Interviewer: One target arginine touches both strands of this 63-residue minibinder and forms a salt bridge with one of its loops. It belongs to an SHSP domain-containing protein from a Vulcanimicrobiota bacterium.

Target: MEFVIRGRCGRFEPNADAFLDEEREALVVTLEVAGVAPDSIRLAVEADRLLVAGRRFDTLPQRRGSFVLKEIAFGEFGREFTLPVPVDLERTSATYLDGLLSIVLPIAATAYIPTARTDVRIIVQRIVI

Starting binder: GKLELNYVAIRVRPPDEPDEDDYYWAFIDDVELGFRLAKLLLEGKITPEELVEYVKELDRRRQ

Backbone model:
């Protein structure tokens, strides 16, 4: 799956919590993303910013009618966070259950956080959901 | 069951964007293609805008 998202602006921004779990030594990010395709989930880190992105596909059958209320957004989403600590993206895992995406980002042993802005950043990522 | 996702993420800012905090992220599951595109971009053989449009075209062609 190949797609592009504009940084702070997907088609919607899901509600999210970020919890610094001292017992697991991890940042735990939870997003309300019911209907999102799990294989569309993407993580990216630049400096001290984490992006969580993905896609929610519209499966409403095509029928004659009109919306009397339309609040559910479909398409690409993105949610950015400021990281309070450096994280190890290679050891990140996620769980998708009951419309909640829970991402466990282990705290990195190295305290270095790059802060330079660049026109190009390349990240290779591997996540297990 | 477990789902393992591998991809290249490329962040770019097209130079003619009106907001300098506007970035695009391109996500490319074909890791070899992702590295090839990244190399072309860094070498200046493609522009950020060309990368974005190419990835959007791949998305449109996906079966």
């Amino acid at each position: 799956m190949e797609f592009v998202i504009r940084g702070r602006c997907g088609r919607f921004e899901p509600n999210a919590d970020a919890f610094l779990d001292e017992e697991r030594e991890a940042l735990v990010v939870t997003l309300e993303v019911a209907g999102v395709a799990p294989d569309s989930i993407r993580l990216a880190v630049e400096a001290d910013r984490l992006l969580v992105a993905g896609r929610r596909f519209d499966t409403l059958p095509q029928r004659r009618g009109s919306f009397v209320l339309k609040e559910i957004a479909f398409g690409e989403f993105g949610r950015e966070f400021t990281l309070p600590v450096p994280v190890d993206l290679e050891r990140t895992s996620a769980t998708y259950l009951d419309g909640l995406l829970s991402i466990v980002l282990p705290i990195a042993a190295t305290a270095y956080i790059p802060t330079a802005r660049t026109d190009v950043r390349i990240i290779v990522q591997r996540i297990v959901i | 069951g477990k789902l393992e996702l591998n991809y290249v993420a490329i962040r770019v800012r097209p130079p003619d964007e009106p907001d300098e905090d506007d970035y695009y992220w391109a996500f490319i599951d074909d890791v070899e293609l992702g590295f090839r595109l990244a190399k072309l971009l860094l070498e200046g053989k493609i522009t950020p805008e060309e990368l974005v449009e190419y990835v959007k075209e791949l998305d449109r062609r996906r079966q």

Designer: That is target Arg42. All structures and binding effects here are computed, not measured. Each step alters the baseline, the best binder so far; replaced residues are the binder's, and their contact partners are the target's.

Interviewer: How does p.Glu4His/p.Ala9Arg alter the interaction?

Designer: It is predicted to be greatly diminished. In the first strand, Glu4 rests against Val128 and Ala9 pairs its backbone with Ile123. Arginine may be too bulky there, but the variant has no reliable pose to check.

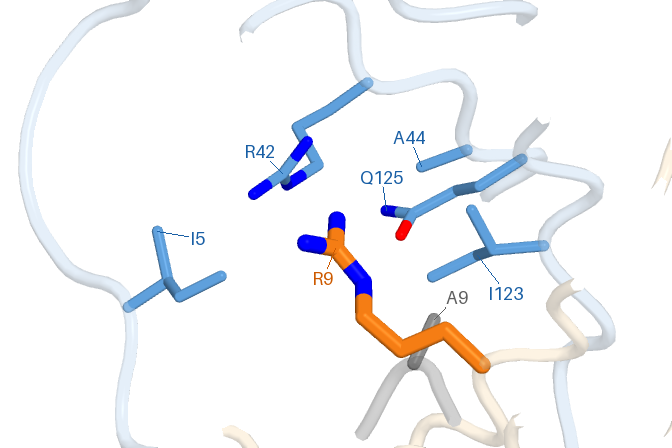
Binder p.Ala9Arg near target Arg42, Ala44 and Ile123, with the old side chain gray, the new orange and target residues blue. In every panel, a dashed line is a polar contact in that particular model; a bond that most other predictions lack is treated as absent in the text.

Interviewer: With p.Leu3Gln/p.Phe27Leu, should we expect improvement?

Designer: No, expect a decline. Leu3 contacts Pro38, Asp39 and Ile129, while second-strand Phe27 lies against Phe3, Arg42, Ala44 and Ala53. Both replacements reduce nonpolar surface, perhaps explaining why no dependable pose emerges.

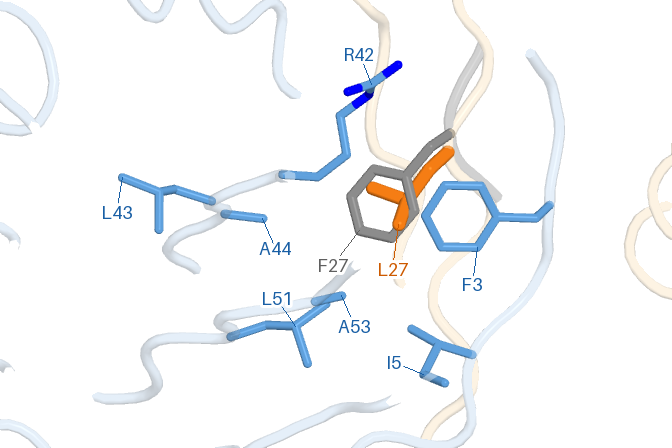
Binder p.Phe27Leu near target Phe3, Arg42 and Ala44.

Interviewer: Is the target bound less tightly after p.Arg11Tyr/p.Asp29Tyr?

Designer: Yes, less tightly in the prediction, with the pose uncertain. Arg11 lies against Glu46, and loop residue Asp29 makes the salt bridge with Arg42. Tyrosines supply neither complementary charge.

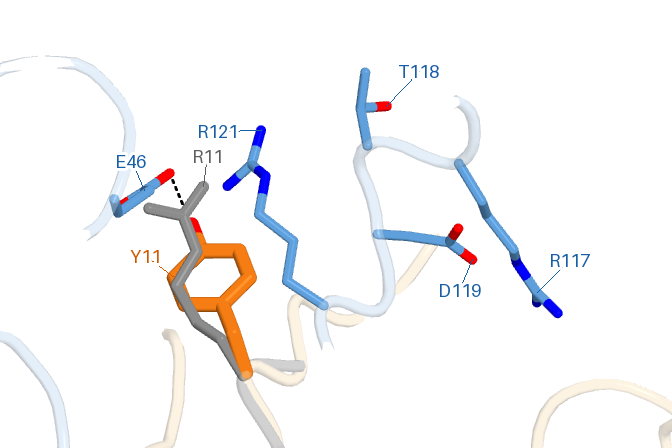
Binder p.Arg11Tyr near target Glu46 and Arg121.

Interviewer: What's the likely effect of p.Leu5Pro/p.Phe27His?

Designer: Likely a large loss, with no trustworthy pose. Leu5 pairs its backbone with Ile127, and proline lacks the amide hydrogen that strand pairing uses. Histidine also makes position 27 more polar.

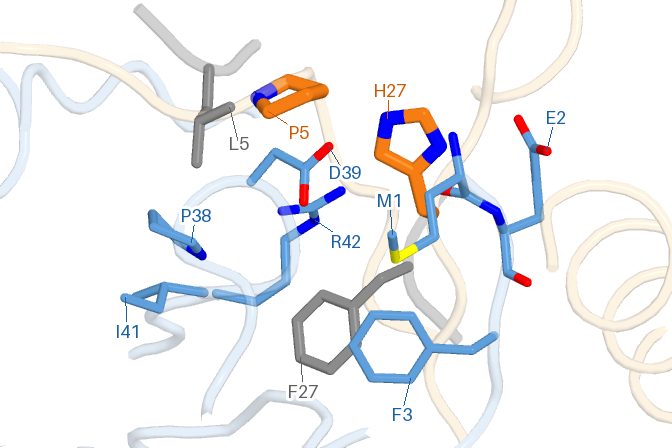
Binder p.Leu5Pro/p.Phe27His laid onto the baseline pose, near target Phe3, Asp39 and Arg42.

Interviewer: What would you expect p.Phe27Met/p.Ile28Leu to do to binding?

Designer: Probably weaken it greatly. Ile28 touches Glu2, and Phe27 offers Phe3 a flat ring that methionine lacks. With the pose unresolved, either replacement could be responsible.

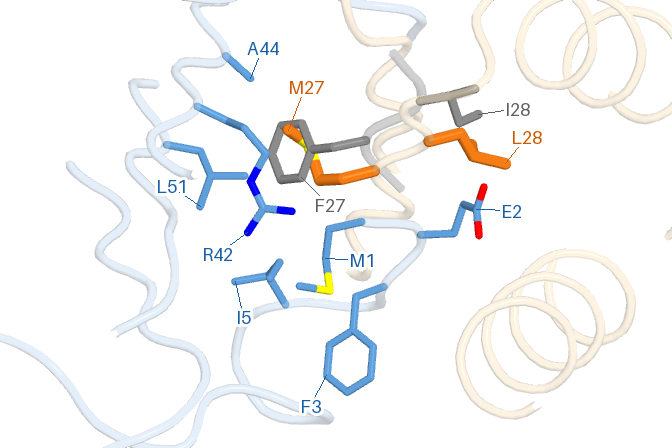
Binder p.Phe27Met/p.Ile28Leu near target Glu2, Phe3 and Arg42.

Interviewer: Does p.Ile10Asp/p.Arg62Gln impair binding?

Designer: Yes, severely in the model, leaving no credible pose. Ile10 only grazes Val120 and Arg121, and Arg62, in the second helix, touches Met1. These modest contacts hardly explain the loss.

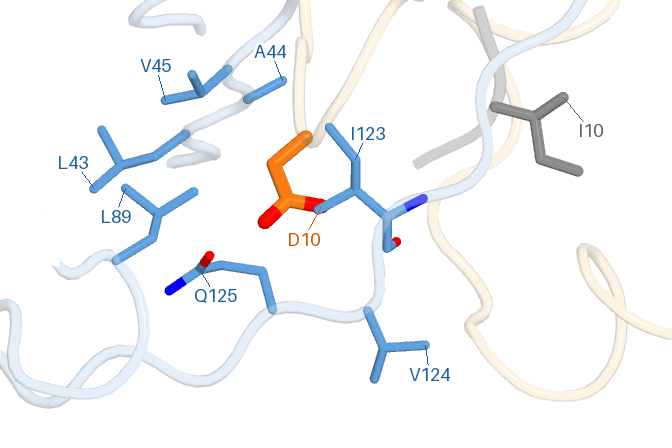
Binder p.Ile10Asp laid onto the baseline pose, near target Ile123 and Val124.

Interviewer: How does p.Leu5Glu/p.Asp21Leu change the interaction?

Designer: It is predicted to be diminished, and placement becomes uncertain. Leu5 sits against Asp39 and Ile127, where glutamate could meet charge repulsion and a greasy neighbour. Loop residue Asp21 merely brushes Arg8.

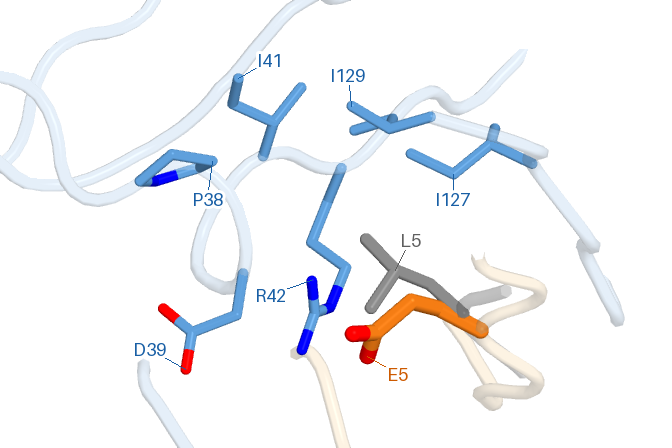
Binder p.Leu5Glu near target Asp39 and Ile127.

Interviewer: Should p.Arg11Asp/p.Asp29Phe/p.Asp59Trp/p.Arg62Phe improve the binder?

Designer: No, expect a steep decline, without a settled pose. Asp29 and helical Asp59 give up the charges that pair with Arg42 and Arg55, while Asp11 could repel Glu46.

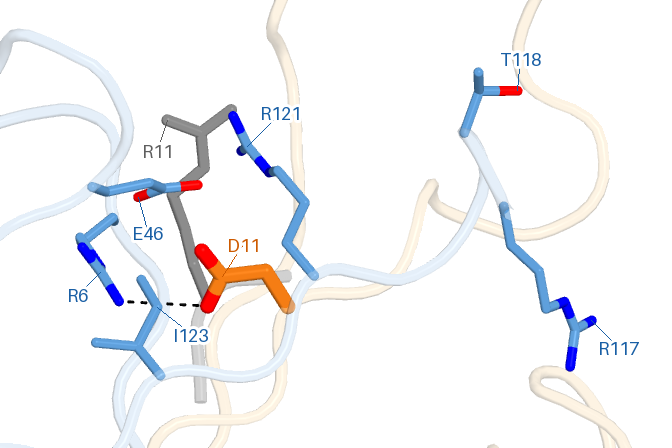
Binder p.Arg11Asp near target Glu46 and Arg121.

Interviewer: Will the target be held less tightly after p.Ala9Trp/p.Phe27Gly/p.Asp30Gly/p.Arg62Glu?

Designer: Yes, far less tightly by prediction, and no convincing pose remains. Glycine removes the ring beside Phe3 and may loosen the strand, while tryptophan could crowd the pairing with Ile123.

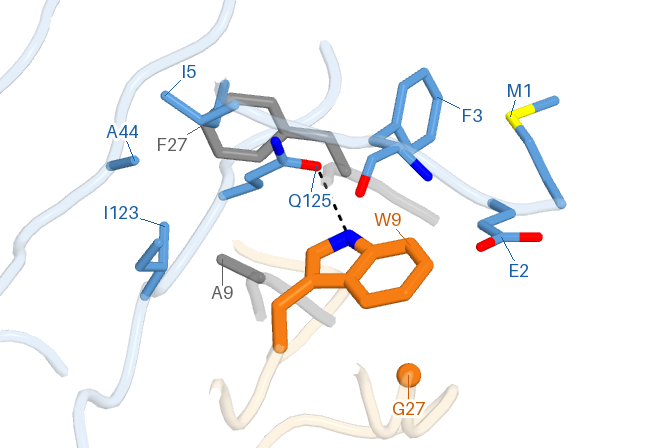
Binder p.Ala9Trp/p.Phe27Gly near target Phe3, Ala44 and Ile123.

Interviewer: What's likely from p.Tyr7Ser/p.Ile10Leu?

Designer: Likely a loss in binding. First-strand Tyr7 lies against Arg42 and Gln125 and hydrogen-bonds to the Leu43 backbone. Serine is presumably too short for that, though the new pose is unreliable.

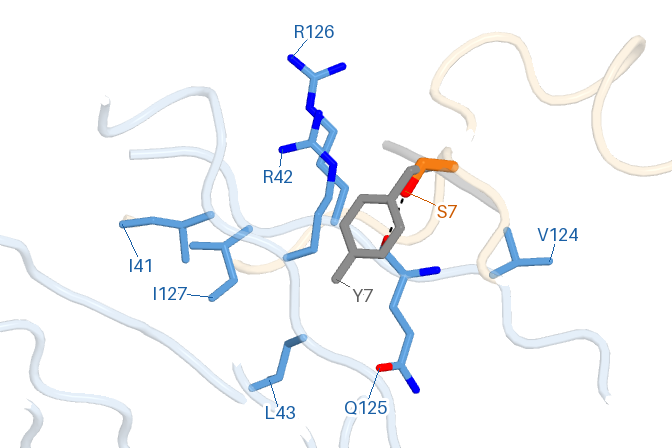
Binder p.Tyr7Ser near target Arg42, Leu43 and Gln125.

Interviewer: What do you expect of p.Asn6Gln/p.Ala9Phe/p.Tyr24Phe/p.Phe27Tyr?

Designer: Probably much weaker binding, with no clear pose. Asn6 hydrogen-bonds to Arg126, and Tyr24 covers Val4 and Arg6. Added bulk at position 9 or a hydroxyl at 27 may fit poorly, but neither is isolated.

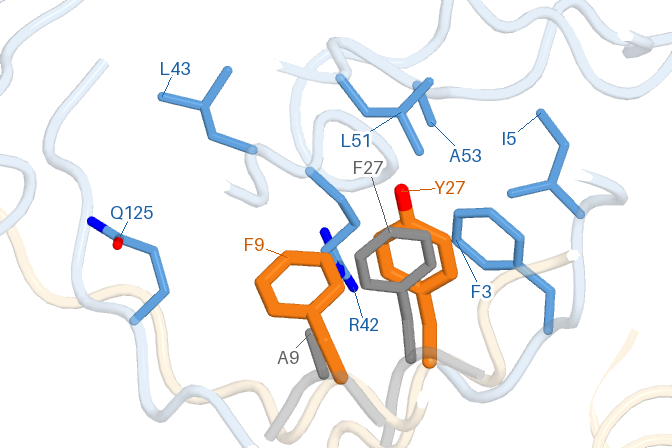
Binder p.Ala9Phe/p.Phe27Tyr laid onto the baseline pose, near target Phe3, Arg42 and Gln125.

Interviewer: Does p.Phe35Met/p.Leu42Arg impair binding?

Designer: No, it improves predicted binding and becomes the baseline. In the first helix, Phe35 contacts Val124, whereas Met35 contacts Ile122. Leu42 covers Val120 and Ile122, but the binder's new Arg42 only skims Val120.

The strand pairing also slips by two residues: binder Leu3 now pairs with Ile127 instead of Ile129, which binder Gly1 takes over. The gain may come from this new register.

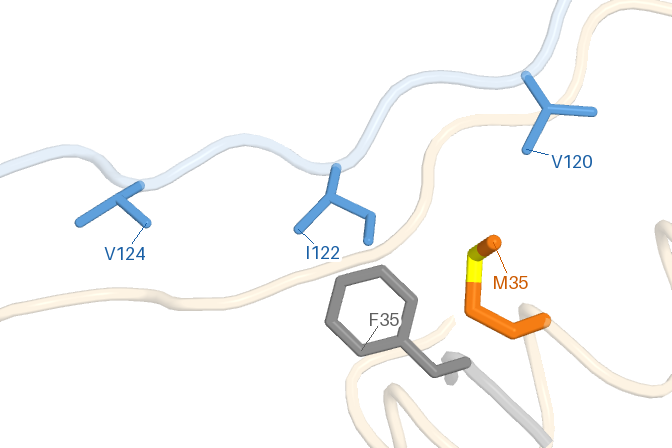
Binder p.Phe35Met near target Val120, Ile122 and Val124.

Interviewer: How does p.Tyr7Val/p.Arg11Tyr/p.Asp21Tyr/p.Arg62Ile alter the interaction?

Designer: It is diminished in the prediction. Val7 still touches Arg42 but loses the hydrogen bond to Leu43. Tyr11 gains a hydrogen bond to Arg117 but loses the baseline's salt bridge with Glu46, and Ile62 loses one with Glu2. The pose shifts, restoring the starting register.

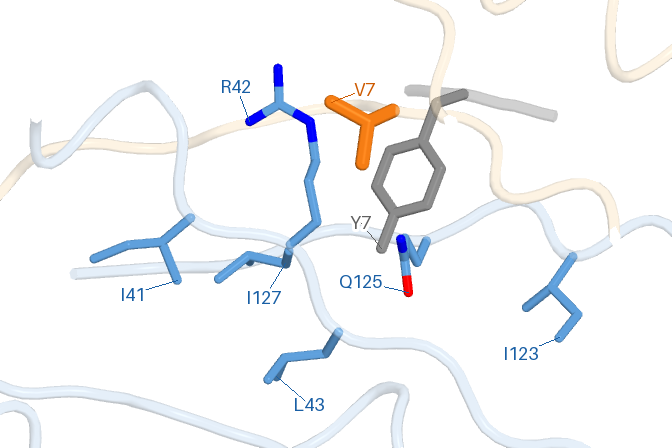
Binder p.Tyr7Val near target Arg42, Leu43 and Gln125.

Interviewer: If we introduce p.Lys2Ile/p.Leu5Tyr/p.Asn6Arg/p.Tyr23Glu, should the binder improve?

Designer: Yes, improvement is expected, and all four carry forward. Leu5's side chain contacts Asp39; Tyr5 adds Arg42, Gln125 and Ile127 and hydrogen-bonds to the Pro38 and Ile41 backbones. A long ring with a polar tip seems to suit this spot, though credit may be shared. Binder Arg6 settles against Val124 and Ile2 contributes little contact, while Glu23 loses a hydrogen bond to Glu80 and sits near like-charged Glu46.

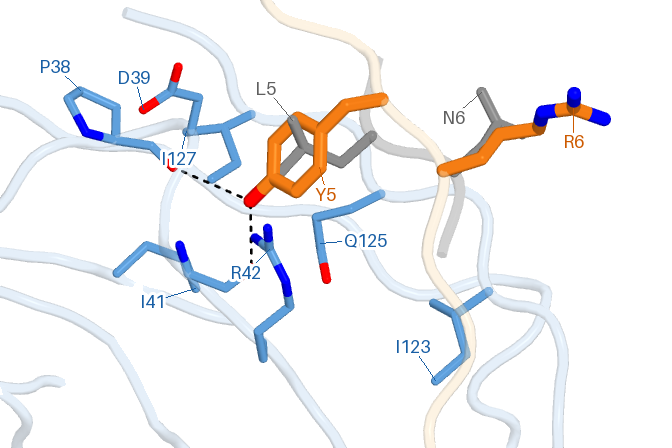
Binder p.Leu5Tyr/p.Asn6Arg near target Pro38, Ile41 and Gln125.

Interviewer: Is the target bound less tightly after p.Glu17Asp/p.Asp22Met?

Designer: No, more tightly in the model, so both loop replacements join the baseline. Position 17 makes no steady contact before or after. Met22 trades Asp22's salt bridge with target Arg6 for packing against it, and its backbone hydrogen-bonds to Arg117. Binder Arg13 and Pro15 also engage Arg117, suggesting a better seated loop.

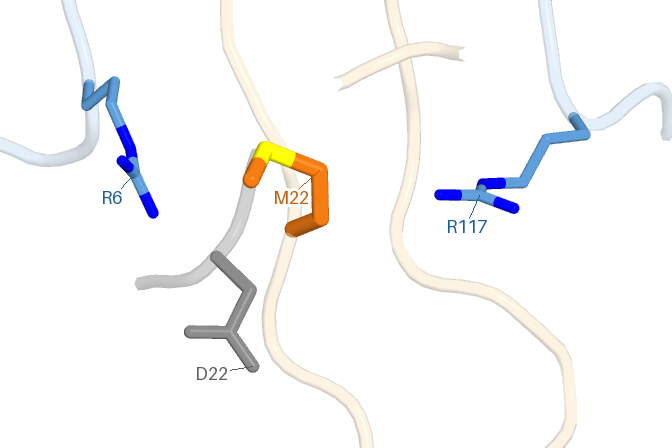
Binder p.Asp22Met near target Arg6 and Arg117, with the old binder laid onto the new pose.

Interviewer: What's the likely effect of p.Gly1Met/p.Tyr7Trp/p.Pro15Asn/p.Tyr24Trp?

Designer: Likely a large loss, with no dependable pose. Tryptophan lacks the hydroxyl that Tyr7 can offer Leu43 and may crowd Val4 and Arg6 at position 24. The proline against Arg117 also goes.

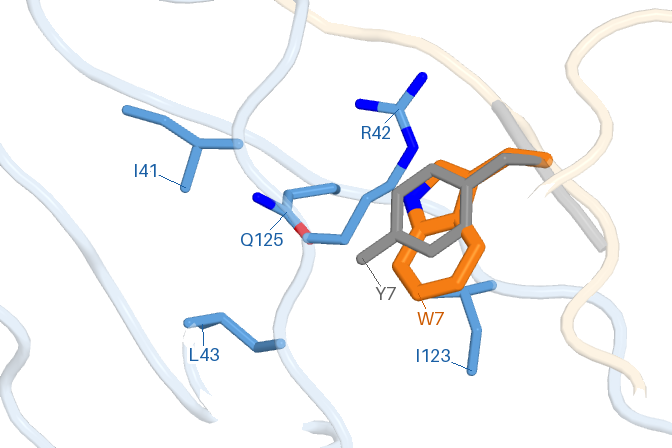
Binder p.Tyr7Trp near target Arg42, Leu43 and Gln125.

Interviewer: What would p.Glu4Ile/p.Tyr5His/p.Ile10Phe/p.Trp25Val do to binding?

Designer: Probably weaken it sharply; the pose is again uncertain. Isoleucine cannot keep Glu4's salt bridge with Arg126, and histidine may fall short of Tyr5's backbone partners. Valine offers much less surface than second-strand Trp25, which covers Ala44, Glu46 and Leu51.

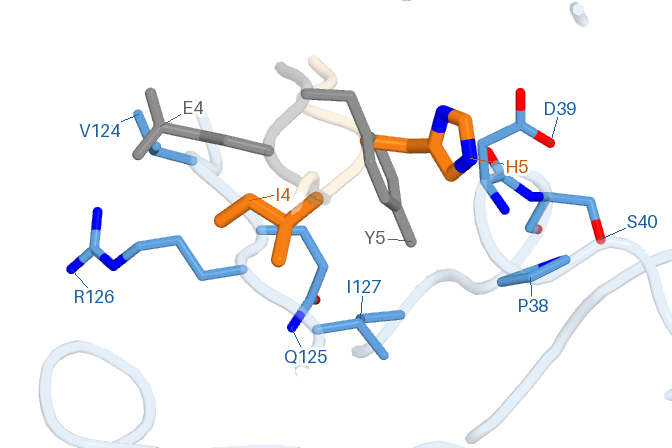
Binder p.Glu4Ile/p.Tyr5His laid onto the baseline pose, near target Pro38, Asp39 and Arg126.

Interviewer: Which design comes out best?

Designer: The one carrying p.Lys2Ile/p.Leu5Tyr/p.Asn6Arg/p.Glu17Asp/p.Asp22Met/p.Tyr23Glu/p.Phe35Met/p.Leu42Arg. It is predicted to bind far better than the start, with a confidently modelled interface.

Its sequence: GILEYRYVAIRVRPPDDPDEDMEYWAFIDDVELGMRLAKLLREGKITPEELVEYVKELDRRRQ

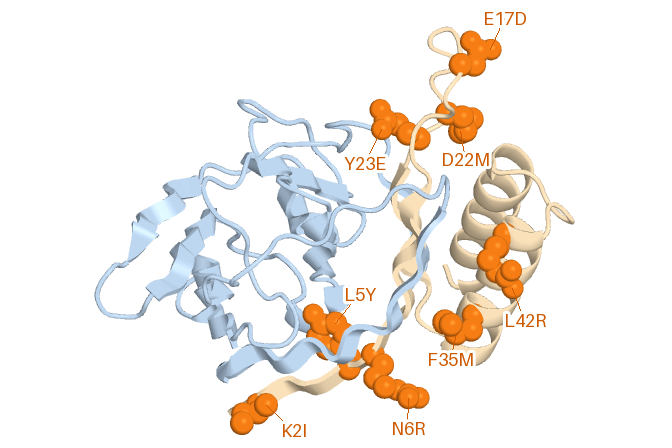
The final complex, with the target pale blue, the binder pale orange and side chains that differ from the start as orange spheres.

Interviewer: What does this target want from a binder?

Designer: The predictions favor two strands pairing with the target's ends: the first along Arg117 to Ile129 in the shifted register, the second along Phe3 to Ile5. They favor tyrosines at binder positions 5 and 7 to reach exposed backbone, Trp25 and Phe27 over the nonpolar patch around Ala44 and Leu51, and Met35 against Val120 and Ile122. Charges should be complementary: binder Glu4 with Arg126, Arg11 and Arg13 with Glu46, Asp29 with Arg42, Asp59 with Arg55, and Arg62 with Glu2.

They disfavor proline or an acid at position 5, bulk at 9, replacing Tyr7 or Phe27, and stripping those charges. Every step combines replacements, so these preferences remain inferences.